# Designing a minibinder against an HPF/RaiA family protein

An exposed β-sheet poses a mixed chemical problem: a binder must cover nonpolar side chains while replacing the water around any backbone groups and charges that it buries. The site on the HPF/RaiA family ribosome-associated protein from Hufsiella ginkgonis was of this kind, with valines, histidines and charged residues spread over strands, loops and an adjacent helix.

Target sequence: MQILSNTDKNIPGNERFHAYLEEKLTTSLHRFSNRITRVEAHLGDENGQRNSDDDKRCLLEAHLVGHQPVVVTAHAAEVEQSINAAIAKLKAALDTVVGKLTDHYR

Starting minibinder, 73 residues: SRKERVKRYKEKIKKLGGLPVYPVDSPRDMKSIVKYMKDKLGGLTEKEVAREMKKRYPEYEDLLEEVLKELEQ

Computed backbone of the complex, before any changes:
């Protein structure tokens, strides 16, 4: 499972942050590792000049074997919180998608 | 030209088959996805992307209409 990350100009990205994100996604999604070929993480700031406290955004795009990609997004006050919320949404979406792709016997 | 950019964008969207978006339950989330599609495919503004997505994804018509209202300020 390959992990790619991009950060918005308002959220500094570096090698250590990418390594953190790679480990977090790999660990959190490991039960889907045979179904996921790649996860792209896009981290940004929603430009919250209106004093929004939930202005950090995490978007995850999961590329799957035998299915079109799944995209989720979440917002939170802190970057790590937005990542955790997006992971939770992605796991729920993948449970639904993988369940539909599961073979069954009669 | 704009016509050529819209044509190229439509071909990219058609080739992708559309991205399933789970879960989407707010205009804020939809606006983030519109911006993502704009950045990913290129060549159009957020308004233009939202209009094309509205045509492509009728299940999200209400959310995309709200996004368009916000962008048309």
């Amino acid at each position: 499972m390959q992990i790619l990350s991009n950060t918005d100009k308002n959220i500094p990205g570096n090698e250590r942050f990418h390594a953190y994100l790679e480990e977090k996604l790999t660990t959190s999604l490991h039960r889907f590792s045979n179904r996921i070929t790649r996860v792209e993480a896009h981290l940004g700031d929603e430009n919250g000049q209106r004093n929004s406290d939930d202005d950090k955004r995490c978007l995850l795009e999961a590329h799957l074997v035998g299915h079109q990609p799944v995209v989720v997004t979440a917002h939170a006050a802190e970057v790590e919180q937005s990542i955790n919320a997006a992971i939770a949404k992605l796991k729920a979406a993948l449970d639904t998608v993988v369940g539909k792709l599961t073979d069954h016997y009669r | 030209s704009r016509k050529e950019r819209v044509k190229r964008y439509k071909e990219k969207i058609k080739k992708l088959g559309g991205l399933p978006v789970y879960p989407v339950d707010s205009p804020r989330d939809m606006k983030s996805i519109v911006k993502y599609m704009k950045d990913k495919l290129g060549g159009l503004t957020e308004k233009e992307v939202a209009r094309e997505m509205k045509k492509r994804y009728p299940e999200y018509e209400d959310l995309l209409e709200e996004v368009l209202k916000e962008l048309e300020q």

In the starting model, the binder's strand paired with the target backbone at V71, while its second helix lay across the sheet, reaching target E46, E61 and H75. Every structure came from a prediction model and every outcome from its scoring of the interface, with nothing confirmed by experiment. Each variant was made from, and compared with, the best design so far, called the working design. Residues below belong to the binder unless marked as the target's.

## 1. G17Q, V21I, I33W, Y36K

The variant carrying G17Q, V21I, I33W and Y36K was far inferior by the score and was discarded. It could not be placed reliably on the target. In the second helix, Y36 had rested against target H42 and L59 and hydrogen-bonded to target E61, while I33 lay against target T73. Losing the tyrosine ring or crowding the sheet with tryptophan could each have contributed.

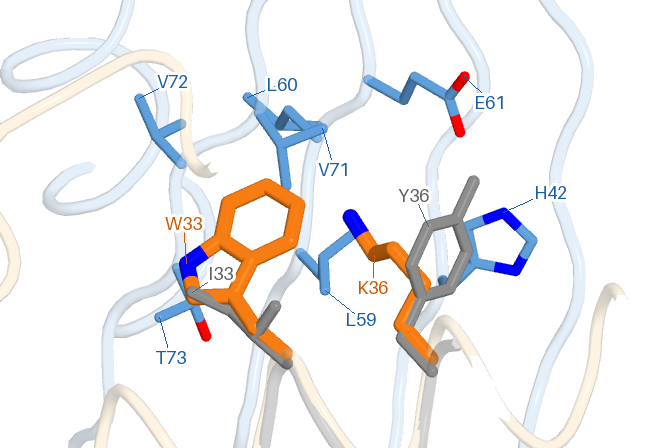
Y36K and I33W are laid onto the earlier pose near target H42, L59, E61 and T73, with old side chains gray, new ones orange and target residues blue. These views use one predicted model apiece and draw its polar contacts as dashes; the discussion ignores those that don't recur across predictions.

## 2. G17I, P20I, Y22F, Y36E

With G17I, P20I, Y22F and Y36E, predicted binding was reduced, and the starting design was kept. P20 and Y22 had formed the backbone pairing with target V71, but the variant's contacts were uncertain. A glutamate at position 36 would have faced target E61, making charge repulsion one possible cause.

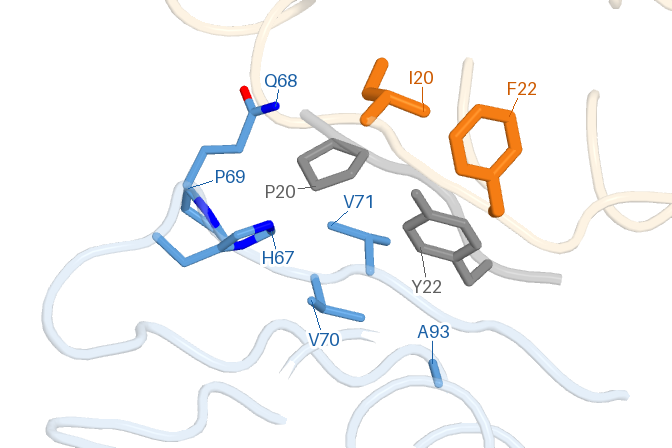
P20I and Y22F are laid onto the earlier pose beside target P69, V70, V71 and A93.

## 3. R28L, D29N, Y36G

Together, R28L, D29N and Y36G were predicted to diminish binding sharply and were dropped. They removed the charges that had paired R28 with target E46 and D29 with target K89, along with the whole Y36 side chain. Glycine also tends to destabilize helices. No dependable arrangement of the complex emerged, and these effects could not be separated.

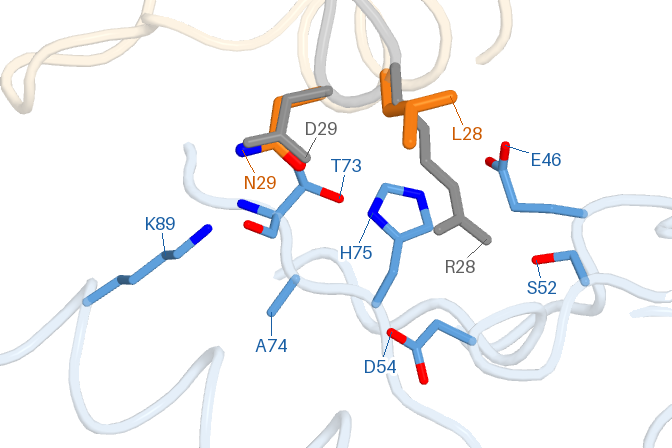
R28L and D29N are laid onto the earlier pose near target E46, D54, H75 and K89.

## 4. P20Y, Y36K, K40L

The combination of P20Y, Y36K and K40L was inferior by the score and was not retained. Y36 and K40 had both engaged target E61, through a hydrogen bond and a salt bridge respectively. Lysine at 36 could in principle replace the lost charge, but not the ring's flat surface. The variant's placement was too uncertain to check this or to judge P20Y.

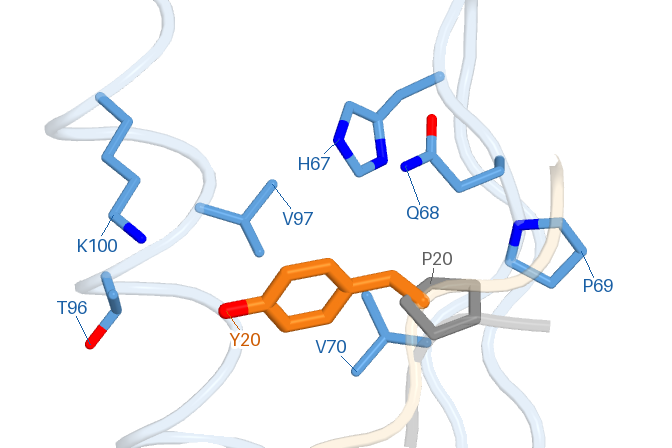
P20Y is shown with target Q68, P69, V70 and K100.

## 5. G18L, V21F, P23V

Predicted binding was essentially unchanged by G18L, V21F and P23V, so the starting design stood. The larger side chains at 18 and 21 still only grazed target Q68 and V71. P23 had rested against target V72 and K89, whereas valine merely brushed the former, suggesting that the proline's contacts were dispensable.

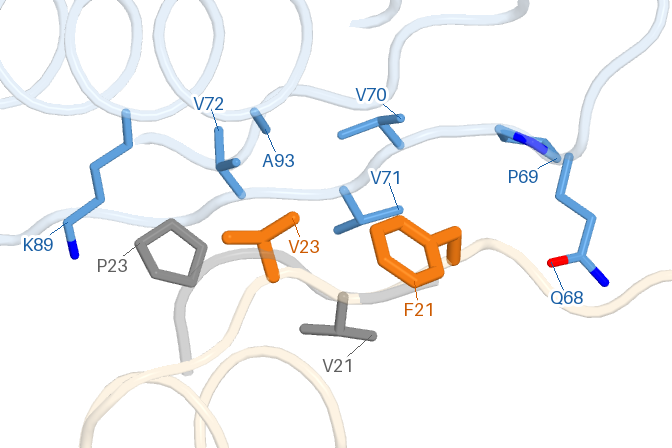
P23V and V21F are shown with target V71, V72 and K89.

## 6. L19I, P20S, S32T

The variant with L19I, P20S and S32T was superior by the score and became the working design. S20 kept the pairing with target V71, added a backbone hydrogen bond with target P69 and also bonded to target Q68. Unlike proline, serine has a backbone NH to donate, which plausibly extended the pairing. T32 kept the hydrogen bond to target H75 and lay against target R57 and T73, while I19 made only light contacts. No mutation could be credited alone.

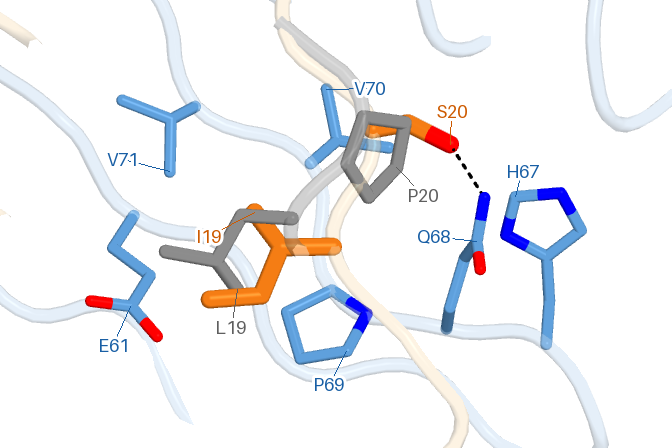
P20S and L19I are shown with target Q68, P69, V70 and V71.

## 7. P23G, K38R, Y57L

P23G, K38R and Y57L were predicted to boost binding, and all were carried forward. G23 exchanged proline's packing for a backbone hydrogen bond to target K89. In addition, Y22 reached target V97 and I33 reached target V71. A more flexible loop may have let these neighbors settle, although positions 38 and 57, which lacked persistent target contacts, could have acted through the fold.

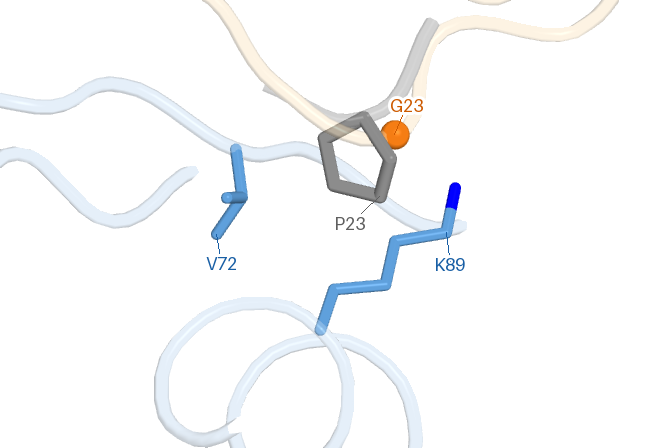
P23G is shown with target V72 and K89.

## 8. G18R, I33Q

After G18R and I33Q, predicted binding was greatly reduced, and neither was kept. Position 18 remained peripheral. Q33 gained a hydrogen bond to target T73 but lost isoleucine's contact with target V71, and the salt bridge from R28 to target E46 also disappeared. A polar amide may have been a poor substitute for a compact nonpolar group here, though a penalty from R18 was not excluded.

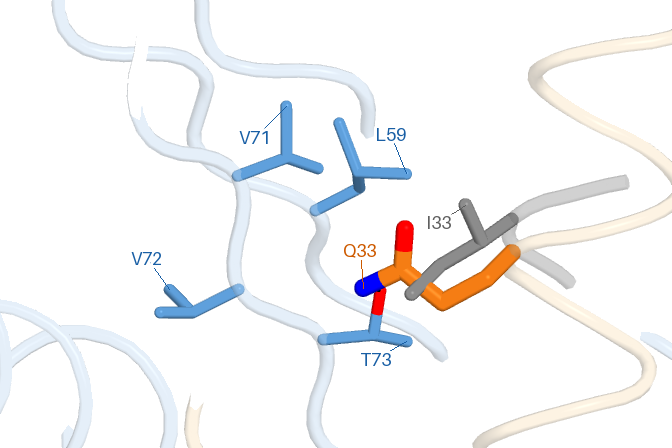
I33Q is shown with target L59, V71 and T73.

## 9. S20Y, Y22G, R28P, T32S

Introducing S20Y, Y22G, R28P and T32S gave a variant far inferior by the score, which was set aside. Its position on the target was unresolved. Y22 had covered target V70, A93, T96 and V97, a largely nonpolar patch between strand and helix that glycine could not fill. Changes to the hydrogen-bonding residues at 20, 28 and 32 may have added to the cost.

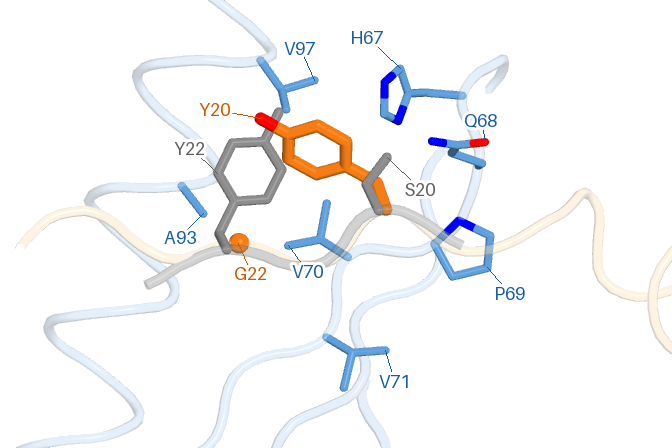
S20Y and Y22G are shown with target Q68, V70, A93 and V97.

## 10. R56N, L64F

With R56N and L64F, predicted binding was improved, and both entered the working design. These positions, in the third and fourth helices, had no lasting contact with the target before or after mutation. The contacts therefore did not explain the gain, which may have arisen within the binder's fold.

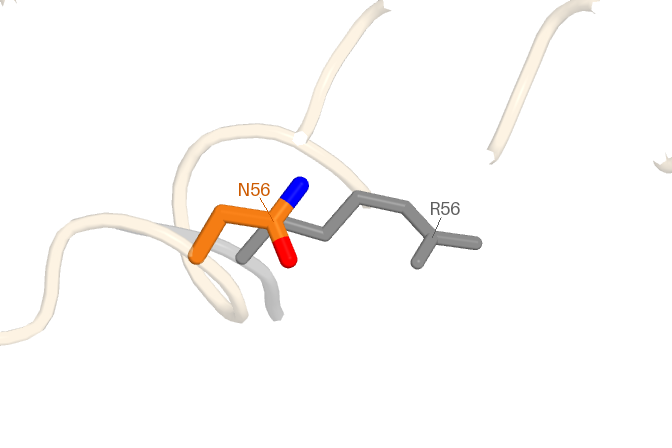
R56N is shown with no target residue close enough to be drawn.

## 11. G18D, I19A

The loop mutations G18D and I19A were predicted to diminish binding strongly and were rejected. A backbone hydrogen bond to target Q68 shifted from position 19 to 18, which hardly accounted for so large an effect. Alanine may have deprived the loop of supporting bulk, or aspartate may have altered its shape.

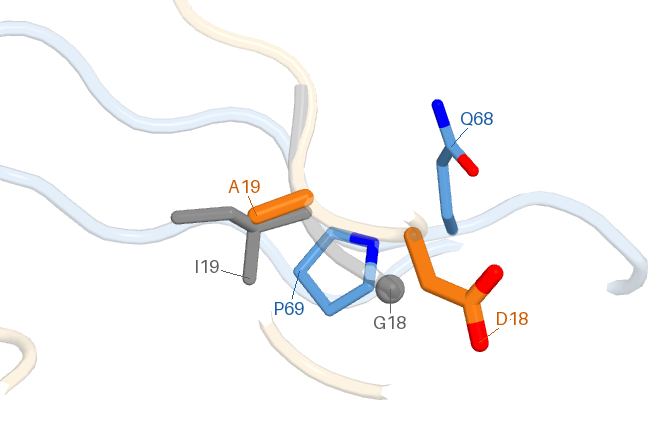
I19A and G18D are shown with target Q68 and P69.

## 12. V21A, Y36S

The V21A and Y36S variant was far inferior by the score and went no further. S36 still touched target L59 but lost tyrosine's contacts with target H42 and E61. Farther away, the backbone hydrogen bonds from I19 to target Q68 and from G23 to target K89 vanished. Position 21 only skimmed target V71 in either form, so loss of the tyrosine was the likelier cause, consistent with the earlier variants that replaced it.

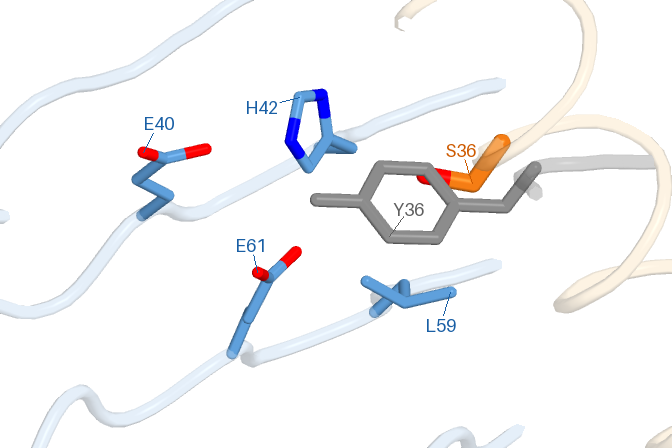
Y36S is shown with target E40, H42, L59 and E61.

## 13. R28D, D29S, M53L

R28D, D29S and M53L left predicted binding about level and were not adopted. Position 28 lost salt bridges to target E46 and D55, and position 29 lost its bridge to target K89 while keeping a hydrogen bond to target H75. Position 53 stayed outside the interface. Exposed ion pairs often yield little net energy because water solvates the separate charges well, which could explain the tolerance unless M53L compensated.

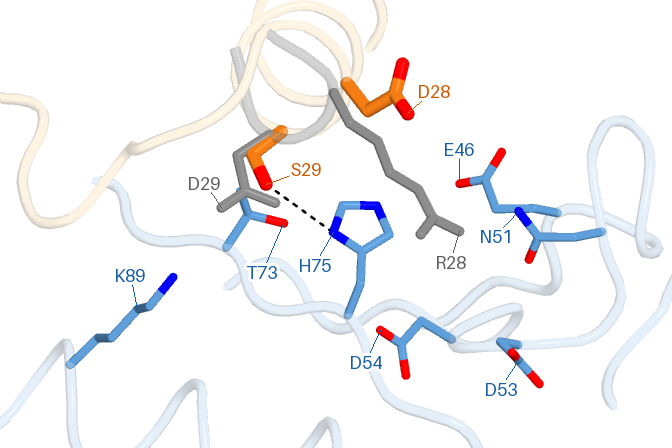
R28D and D29S are shown with target E46, D54, H75 and K89.

## 14. I19L, G23L, T32S

Predicted binding was much reduced by I19L, G23L and T32S, so the working design stayed as it was. The leucines at 19 and 23 touched target V71 and K89 respectively, but both positions lost their backbone hydrogen bonds. S32 bonded to target E46 and H75 yet lacked threonine's packing against target T73. Loop geometry and the threonine methyl group may both have mattered.

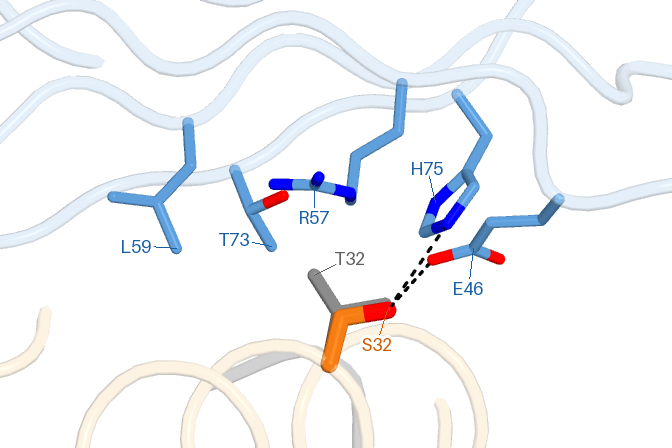
T32S is shown with target E46, R57, T73 and H75.

## 15. G17A, E59Q

The pair G17A and E59Q proved superior by the score and was retained. A17, like glycine, only grazed target Q68, and loop position 59 made no sustained contact, so the interface offered no clear explanation. Alanine favors helices more than glycine does and may have steadied the first helix.

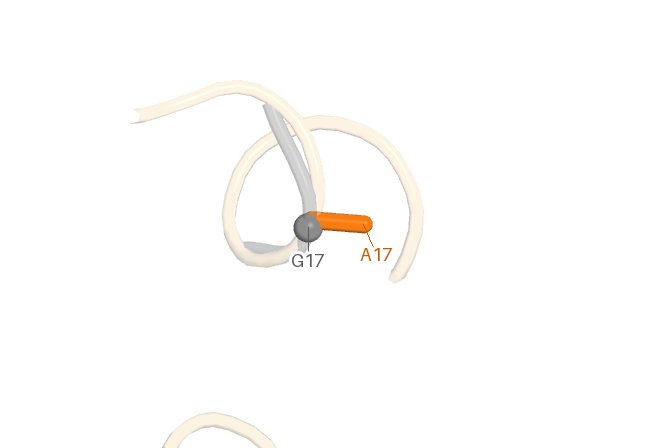
G17A is shown without target residues, none being near enough to draw.

## 16. M37Y, K47I, D62K, L63Y

Combining M37Y, K47I, D62K and L63Y was predicted to boost binding and gave a new working design. Whereas M37 had no regular target partner, Y37 lay against target E61 and hydrogen-bonded to it, a role suited to a hydroxyl-bearing ring. Binder K40 gained a salt bridge with target E40, and V21 replaced I33 against target V71. Y37 offered the most direct explanation, but it was not tested apart from the other mutations, which lay outside the interface.

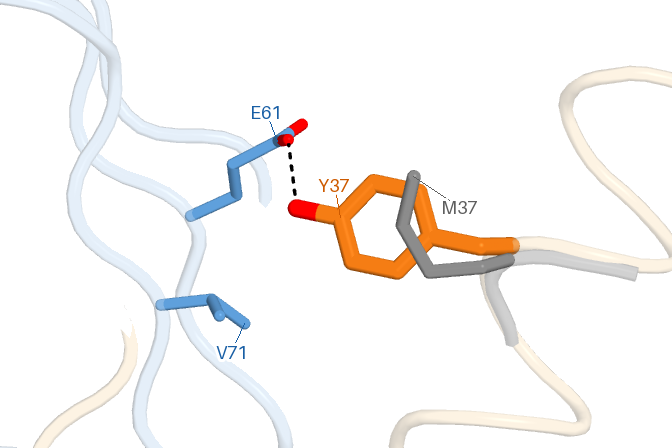
M37Y is shown with target E61 and V71.

## 17. G18A, Y22H

With G18A and Y22H, predicted binding was comparable, and the working design was kept. A18 remained at the margin. H22 preserved the backbone pairing with target V71 and the contacts with target V70 and A93, but no longer reached target T96 or V97. S20 also lost its hydrogen bond to target Q68. A smaller ring apparently covered enough of the patch.

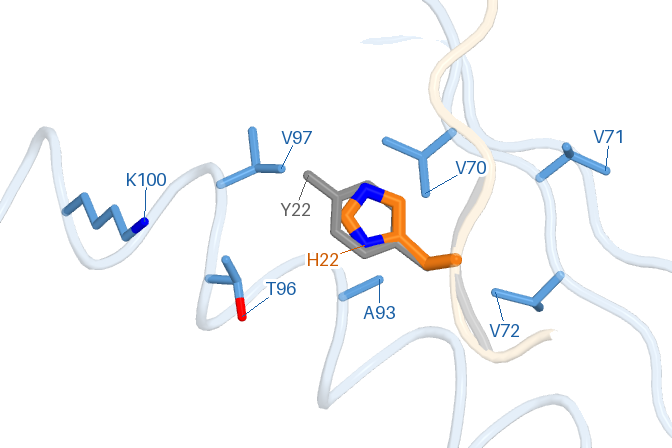
Y22H is shown with target V70, V71, A93, T96 and V97.

## The final design and what the target favored

Variant 16 was the best overall and was far superior to the starting design by the score. It accumulated the mutations of variants 6, 7, 10, 15 and 16.

Final sequence: SRKERVKRYKEKIKKLAGISVYGVDSPRDMKTIVKYYRDKLGGLTEIEVAREMKKNLPQYEKYFEEVLKELEQ

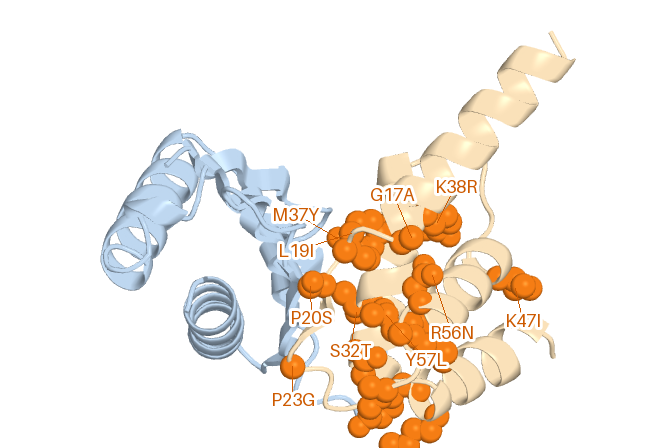
The final complex is shown with the target pale blue, the binder pale orange and side chains that differ from the start as orange spheres.

The predictions favored a binder that joined the edge of the target's sheet with a strand and covered its face with a helix. Because mutations came in groups, the preferences at single positions remain inferences. Along the edge, they were for isoleucine at 19, serine at 20 with a backbone free to pair with target P69 and V71, an aromatic ring at 22 over target V70 and A93, and glycine at 23 beside target K89.

On the face, the predictions favored β-branched threonine and isoleucine at 32 and 33 against target T73, and tyrosine at 36 over target H42, L59 and E61. Tyrosine at 37 and lysine at 40 added a hydrogen-bond donor and a positive charge near target E61. The salt bridges at 28 and 29 appeared replaceable, while some gains came from outside the interface.

The changes to avoid, by these predictions, were replacing Y36, placing a very bulky or polar residue at 33, removing the ring at 22, and combining a charge at 18 with a shortened side chain at 19.